# Side-chain changes in a minibinder against a Paracoccaceae heme-binding protein

The binder covers a largely nonpolar surface on a heme-binding protein from Paracoccaceae. Target helices supply methionine, leucine and aromatic side chains, bordered by charged residues and a glycine-containing loop. All structures and binding effects described here are computed, and none is measured.

Target sequence: MTDISLTVAQAIVAHSIAYGAERGWNPLSTVVVDAGGHAIAFARGDLAPPGRLELAIGKAKMAVMLGMGGTEIGEKAELRPAFFTSLAQAYGPFALPGQGGGLIKDASGRVIGGIGVTGATSQQDAEAATFAITACGFTAEI

Starting binder sequence: SEEVEFFERLIRDLRDFVQYNINYARERGMPEEVVEQIKALGERIRQIMLAEKRLVKEEEAAQ

Co-folded model of the target and the binder:
Amino acid sequence: MTDISLTVAQAIVAHSIAYGAERGWNPLSTVVVDAGGHAIAFARGDLAPPGRLELAIGKAKMAVMLGMGGTEIGEKAELRPAFFTSLAQAYGPFALPGQGGGLIKDASGRVIGGIGVTGATSQQDAEAATFAITACGFTAEI
Amino acid sequence: SEEVEFFERLIRDLRDFVQYNINYARERGMPEEVVEQIKALGERIRQIMLAEKRLVKEEEAAQ
């Protein structure tokens, strides 16, 4: 299996949270999952409210299950809300379509994991995800 | 059409995701009951995707 190591997952999480903190955004919470949607690492920025783990995991799980970045998922969910609601209910109670979720890819374009960021605006969540993945040397599909 | 191709992409990606999880469970020596649960979940999701693809095809044929 070509999954993200714990060390890399922790670095991606840390970079995303620091990115938002440096910009004065509402505190971010970030999870990195393997290609099967199972969590490897999570952190919640200082003063972030509880419940952010579940939201972050939901975004990451939807991205890896669909093989698609969270921006495209969010756009399609606005066009077909009943379909995406059905997917989320079938997959799990916290599976979420939306920005801030995405794919982590290696240099060959292979999906090696997923990310979920929540806490700021949807665009800010996606920006932090992109920065953190690329800062760690990987390709992001957000 | 682009909409039909989108659902075909979703179904293809779901197949890969389900197979990944089956392989992962077996590689870790998990009981076959877990593998069957993964398959059942995948089938439920696949049926949702297929139903929506069928609706899209019907809408396009009516136009």
């Amino acid at each position: 299996m070509t999954d993200i190591s714990l060390t890399v997952a922790q670095a991606i999480v840390a970079h995303s949270i620091a990115y938002g903190a440096e910009r004065g955004w509402n505190p971010l919470s970030t999870v990195v999952v393997d290609a099967g949607g199972h969590a490897i690492a999570f952190a919640r920025g200082d003063l972030a409210p509880p419940g952010r783990l579940e939201l972050a995991i939901g975004k990451a799980k939807m991205a890896v299950m669909l093989g698609m970045g969270g921006t495209e998922i969010g756009e399609k969910a606005e066009l077909r809300p009943a379909f995406f609601t059905s997917l989320a209910q079938a997959y799990g109670p916290f599976a979420l379509p939306g920005q801030g979720g995405g794919l982590i890819k290696d240099a060959s374009g292979r999906v090696i994991g997923g990310i979920g960021v929540t806490g700021a605006t949807s665009q800010q969540d996606a920006e932090a995800a992109t920065f953190a993945i690329t800062a760690c040397g990987f390709t992001a599909e957000i | 059409s682009e909409e039909v191709e989108f659902f075909e992409r979703l179904i293809r990606d779901l197949r890969d995701f389900v197979q990944y999880n089956i392989n992962y469970a077996r590689e870790r020596g998990m009981p076959e009951e877990v593998v069957e649960q993964i398959k059942a979940l995948g089938e439920r999701i696949r049926q949702i995707m297929l139903a929506e693809k069928r609706l899209v095809k019907e809408e396009e044929a009516a136009q």

The 63-residue binder meets this surface with two helices. Each mutant makes a single change to the working design, the best binder found up to that point.

## 1. Histidine in place of Tyr20

In the binder's first helix, Tyr20 hydrogen-bonds to target Asp3 and rests against Ala35 and Gly36. With histidine, predicted affinity is lower. The smaller ring touches target Met1 and Ala35 and bonds to the Gly36 backbone, which probably fails to make up for losing Asp3.

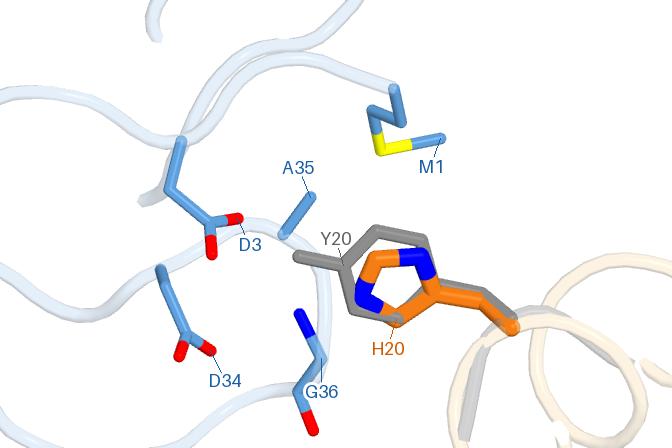
Histidine (orange) in place of Tyr20 (gray), with target Met1, Asp3, Ala35 and Gly36 in blue. Throughout, dashed lines are the polar contacts of just the one model drawn; a bond that most other predictions lack is treated as absent in the text.

## 2. Isoleucine in place of Glu27

Binder Glu27, further along the first helix, has no steady target contact. Predicted binding is sharply reduced, and the mutant cannot be placed reliably on the target. Direct contacts do not explain this result.

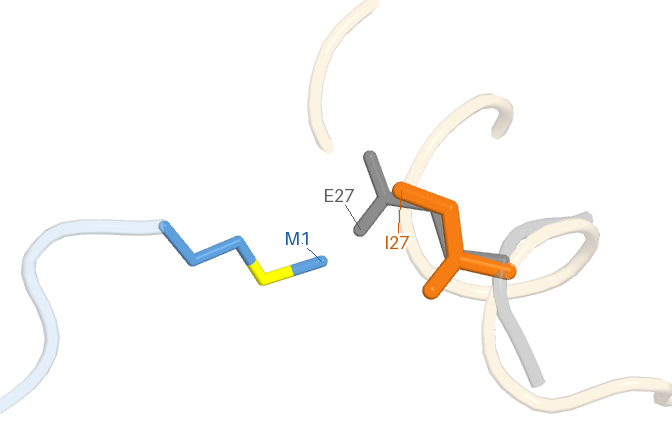
Isoleucine in place of Glu27, overlaid on the working design's pose, with target Met1.

## 3. Tryptophan in place of Met49

Met49, in the binder's second helix, lies against target Phe83 and Leu87. The modelled interaction gets much weaker, leaving the binder's position uncertain. A rigid indole may be too bulky for a space that flexible methionine fits.

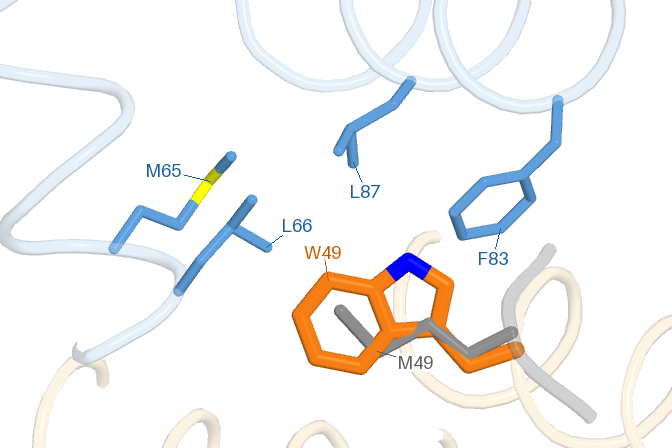
Tryptophan in place of Met49, with target Met65, Leu66, Phe83 and Leu87.

## 4. Glutamine in place of Asn21

Asn21 of the binder's first helix touches target Gly36. The predicted effect of lengthening it is negative. Glutamine nevertheless hydrogen-bonds to target His38 and the Gly36 backbone, and binder Tyr20 gains a bond to target Asp34. The contacts do not account for the loss, though the longer chain may fit less comfortably.

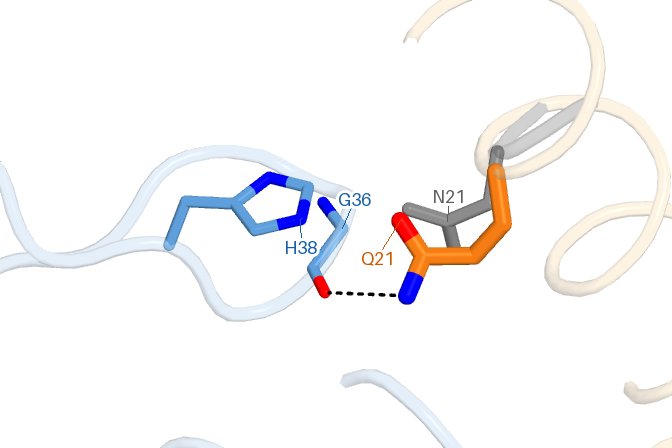
Glutamine in place of Asn21, with target Gly36 and His38.

## 5. Leucine in place of Phe17

From the first helix, binder Phe17 reaches target Gly36, Val64, Met65 and Tyr91. Predicted affinity is far lower with leucine, and no dependable binding arrangement emerges. Bridging the target's loop and helices probably takes a broad ring.

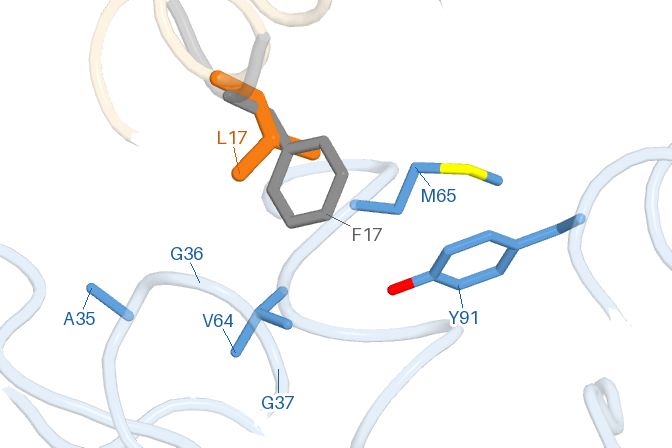
Leucine in place of Phe17, overlaid on the working design's pose, with target Gly36, Val64, Met65 and Tyr91.

## 6. Leucine in place of Ile45

Binder Ile45, in the second helix, contacts target Met65 and Tyr91. The modelled interaction gets stronger, and this mutant becomes the working design. Leucine keeps both partners and adds target Leu87, although binder Arg9 loses target Gly67, Met68 and Glu141. Moving the side-chain branch away from the backbone likely suits both the helix and this nonpolar patch.

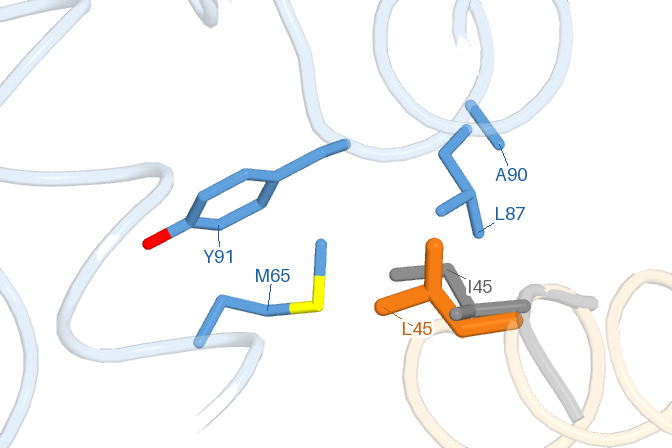
Leucine in place of Ile45, with target Met65, Leu87, Ala90 and Tyr91.

## 7. Glutamine in place of Asp13

Asp13, in the binder's first helix, only grazes target Leu66 and Gly67. Predicted binding is improved, and the change joins Leu45 in the working design. Glutamine settles against both residues and hydrogen-bonds to the target Val64 backbone, while binder Tyr20 loses contact with target Asp34. The likely advantage is that an amide can donate a hydrogen bond to a backbone carbonyl, which charged aspartate cannot.

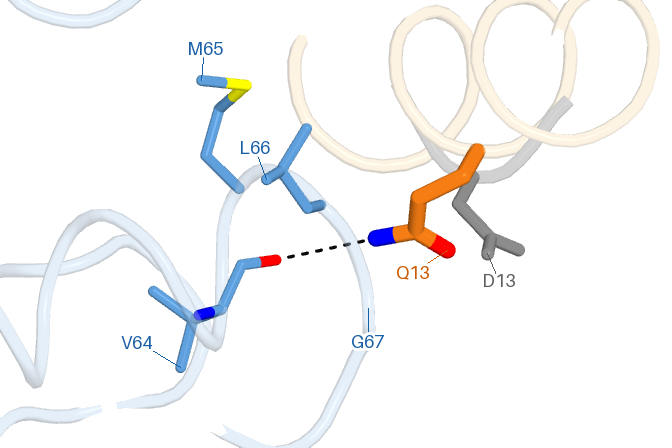
Glutamine in place of Asp13, with target Val64, Leu66 and Gly67.

## 8. Arginine in place of Phe6

Early in the first helix, binder Phe6 leans on target Met68 and Lys76. Arginine lowers predicted affinity. Its positive charge sits near that of Lys76, and other contacts disappear, including the salt bridge from binder Arg9 to target Glu72. Repulsion and lost packing probably both contribute.

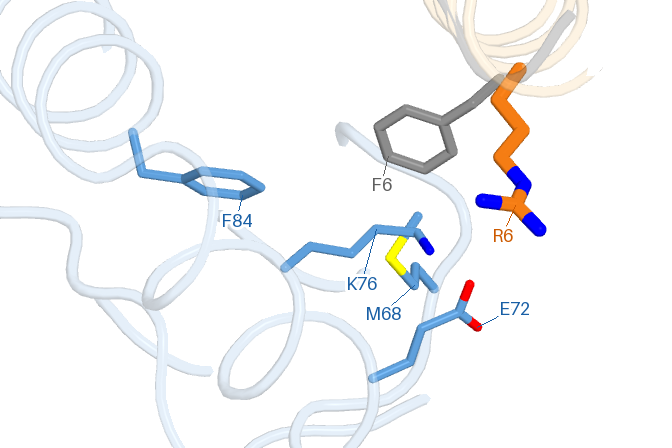
Arginine in place of Phe6, with target Met68, Glu72 and Lys76.

## 9. Threonine in place of Asn21

In the current working design, Asn21 hydrogen-bonds to target His38 and the Gly36 backbone. The modelled interaction gets weaker with threonine. It makes only glancing contact with those residues, apparently lacking the reach to bond to them.

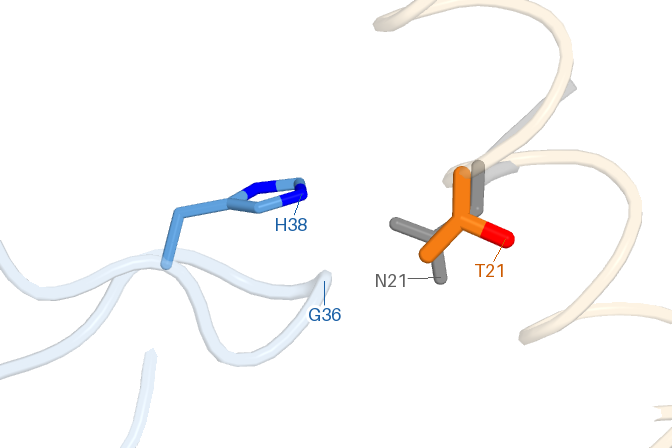
Threonine in place of Asn21, with target Gly36 and His38.

## 10. Methionine in place of Ile48

Binder Ile48, in the second helix, covers target Phe83, Ser86 and Leu87. Predicted binding is essentially unchanged, so isoleucine stays. Methionine trades Phe83 for target Ala90 and other nonpolar contacts rearrange, suggesting that gains and losses balance.

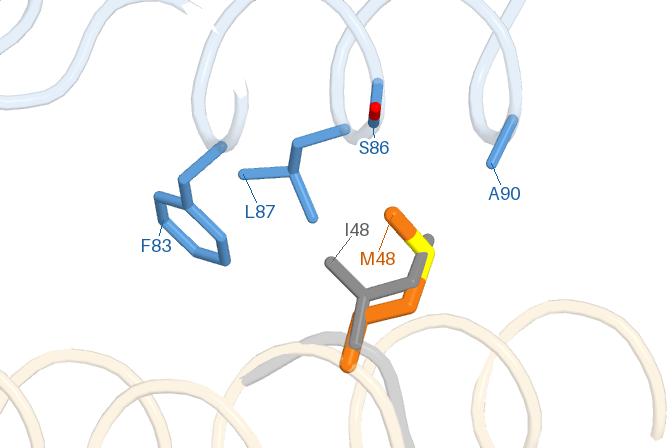
Methionine in place of Ile48, with target Phe83, Ser86, Leu87 and Ala90.

## 11. Histidine in place of Asn21

This mutant replaces the binder amide that bonds to target Gly36 and His38 with a ring. The predicted effect is strongly negative. Histidine keeps the Gly36 bond and loses the one to His38. That loss alone seems insufficient, since threonine loses both at less cost, so size and shape probably matter too.

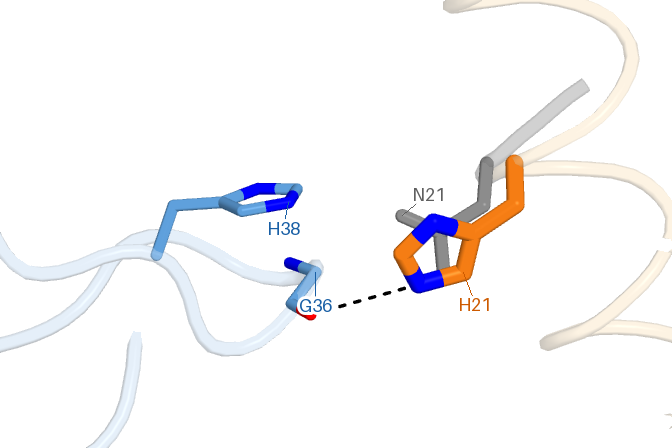
Histidine in place of Asn21, with target Gly36 and His38.

## 12. Serine in place of Arg9

Arg9 of the binder's first helix forms a salt bridge with target Glu72. Predicted affinity stays about level, and arginine is retained. Serine makes no lasting target contact, so the bridge appears to add little, perhaps because water competes for both charges.

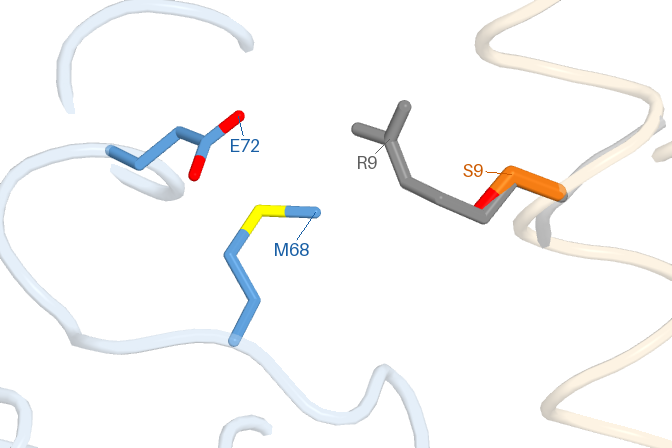
Serine in place of Arg9, with target Met68 and Glu72.

## 13. Phenylalanine in place of Leu41

Binder Leu41, in the second helix, sits against target Tyr91. Predicted binding is reduced. Phenylalanine touches the same tyrosine, so the contacts offer no explanation, though the larger ring may be harder to accommodate.

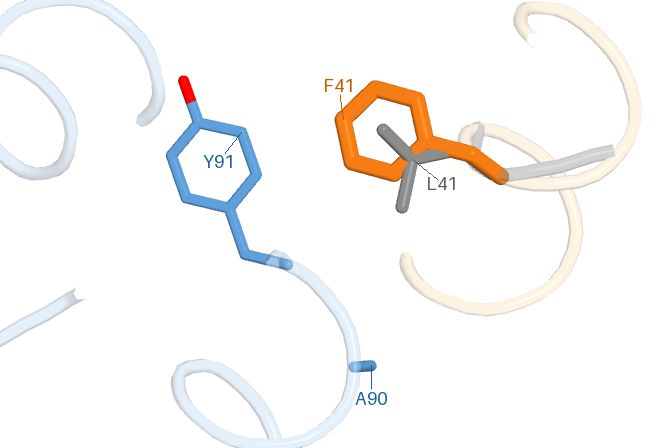
Phenylalanine in place of Leu41, with target Ala90 and Tyr91.

## 14. Asparagine in place of Gln13

Binder Gln13 bonds to the target Val64 backbone and lies along Leu66 and Gly67. The predicted effect is roughly neutral, and glutamine remains. Asparagine keeps the packing and bonds to the Leu66 backbone instead, supporting the idea that the amide matters more than its reach.

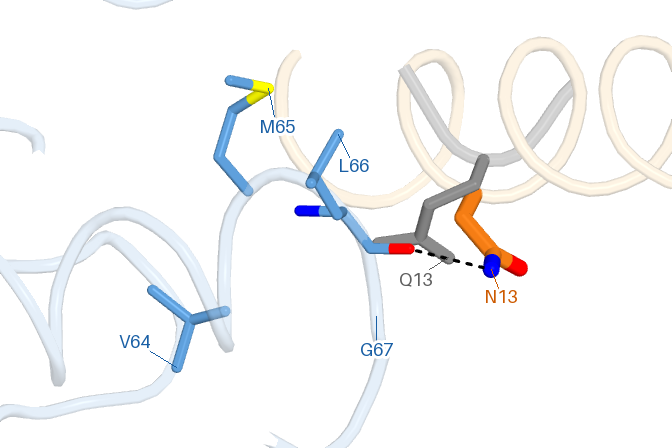
Asparagine in place of Gln13, with target Val64, Leu66 and Gly67.

## 15. Leucine in place of Phe7

Phe7, in the binder's first helix, contacts target Arg80 and Phe83. The modelled interaction is about as strong with leucine, and the change is not adopted. Leucine keeps Phe83 while binder Phe6 picks up target Phe84, so a smaller nonpolar group seems sufficient.

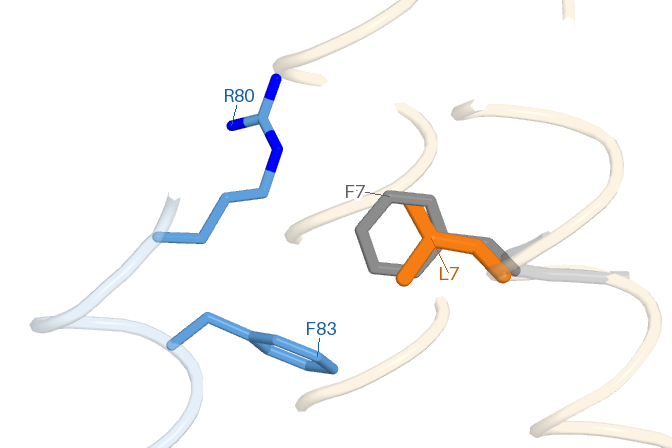
Leucine in place of Phe7, with target Arg80 and Phe83.

## 16. Methionine in place of Leu45

Binder Leu45 now touches target Met65, Leu87, Ala90 and Tyr91. Predicted affinity hardly moves, so leucine stays. Methionine keeps all but Ala90. Like leucine, it is unbranched next to the backbone and reaches Leu87, which may be why they perform alike.

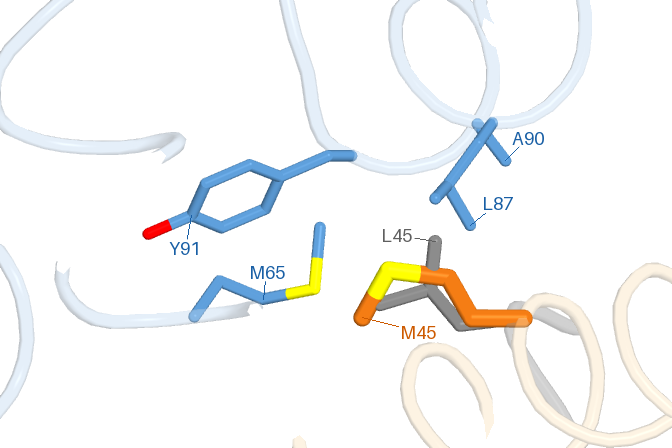
Methionine in place of Leu45, with target Met65, Leu87, Ala90 and Tyr91.

## 17. Glutamine in place of Glu52

Glu52, in the binder's second helix, forms a salt bridge with target Arg80 and touches Phe83. Predicted binding is practically unchanged, and glutamate is kept. Glutamine retains Phe83 without the bridge, and binder Phe7 also loses Arg80, suggesting that these Arg80 contacts are dispensable.

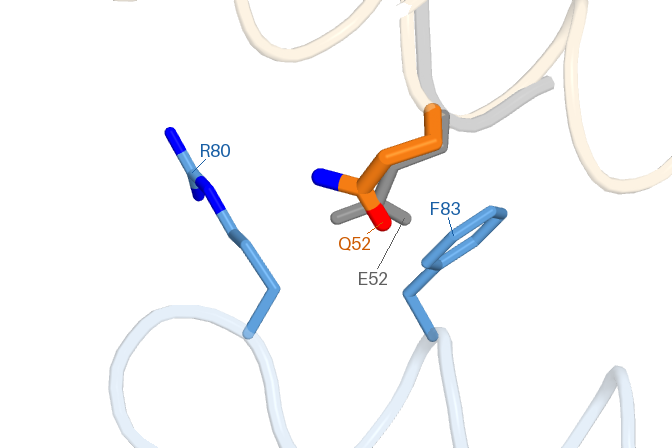
Glutamine in place of Glu52, with target Arg80 and Phe83.

## The resulting design and the target's preferences

The best design carries leucine in place of Ile45 and glutamine in place of Asp13. Its predicted affinity is far higher than that of the starting binder, and its interface is modelled with confidence.

Final binder sequence: SEEVEFFERLIRQLRDFVQYNINYARERGMPEEVVEQIKALGERLRQIMLAEKRLVKEEEAAQ

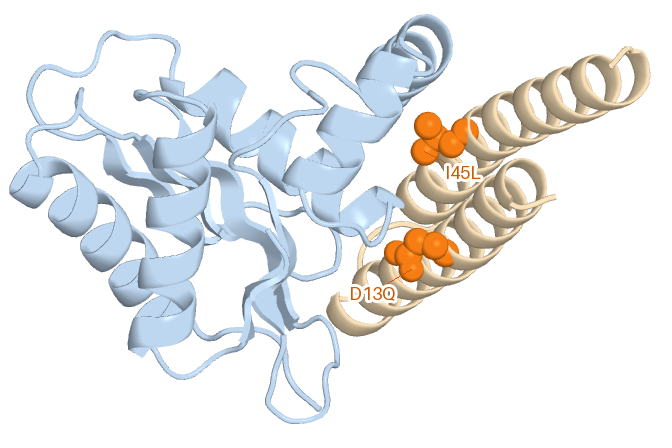
The final complex, with the target pale blue, the binder pale orange, and binder Gln13 and Leu45 as orange spheres.

The predictions favor a nonpolar core over target Met65, Phe83, Leu87 and Tyr91. On the binder, this means phenylalanine at 17, leucine at 41, leucine or methionine at 45, and methionine at 49. Positions 7 and 48 tolerate the nonpolar alternatives tried, while Phe6 suits target Met68 and Lys76.

Around that core, the predictions favor well-fitted hydrogen-bonding groups: a neutral amide at binder position 13 for the target backbone, tyrosine at 20 for target Asp3, and asparagine at 21 for target Gly36 and His38. The salt bridges from binder positions 9 and 52 each appear optional.

They argue against positive charge at binder position 6, bulky rings at 41 or 49, smaller side chains at 17 or 20, reshaping Asn21, and isoleucine in place of Glu27, even though that glutamate has no steady contact with the target.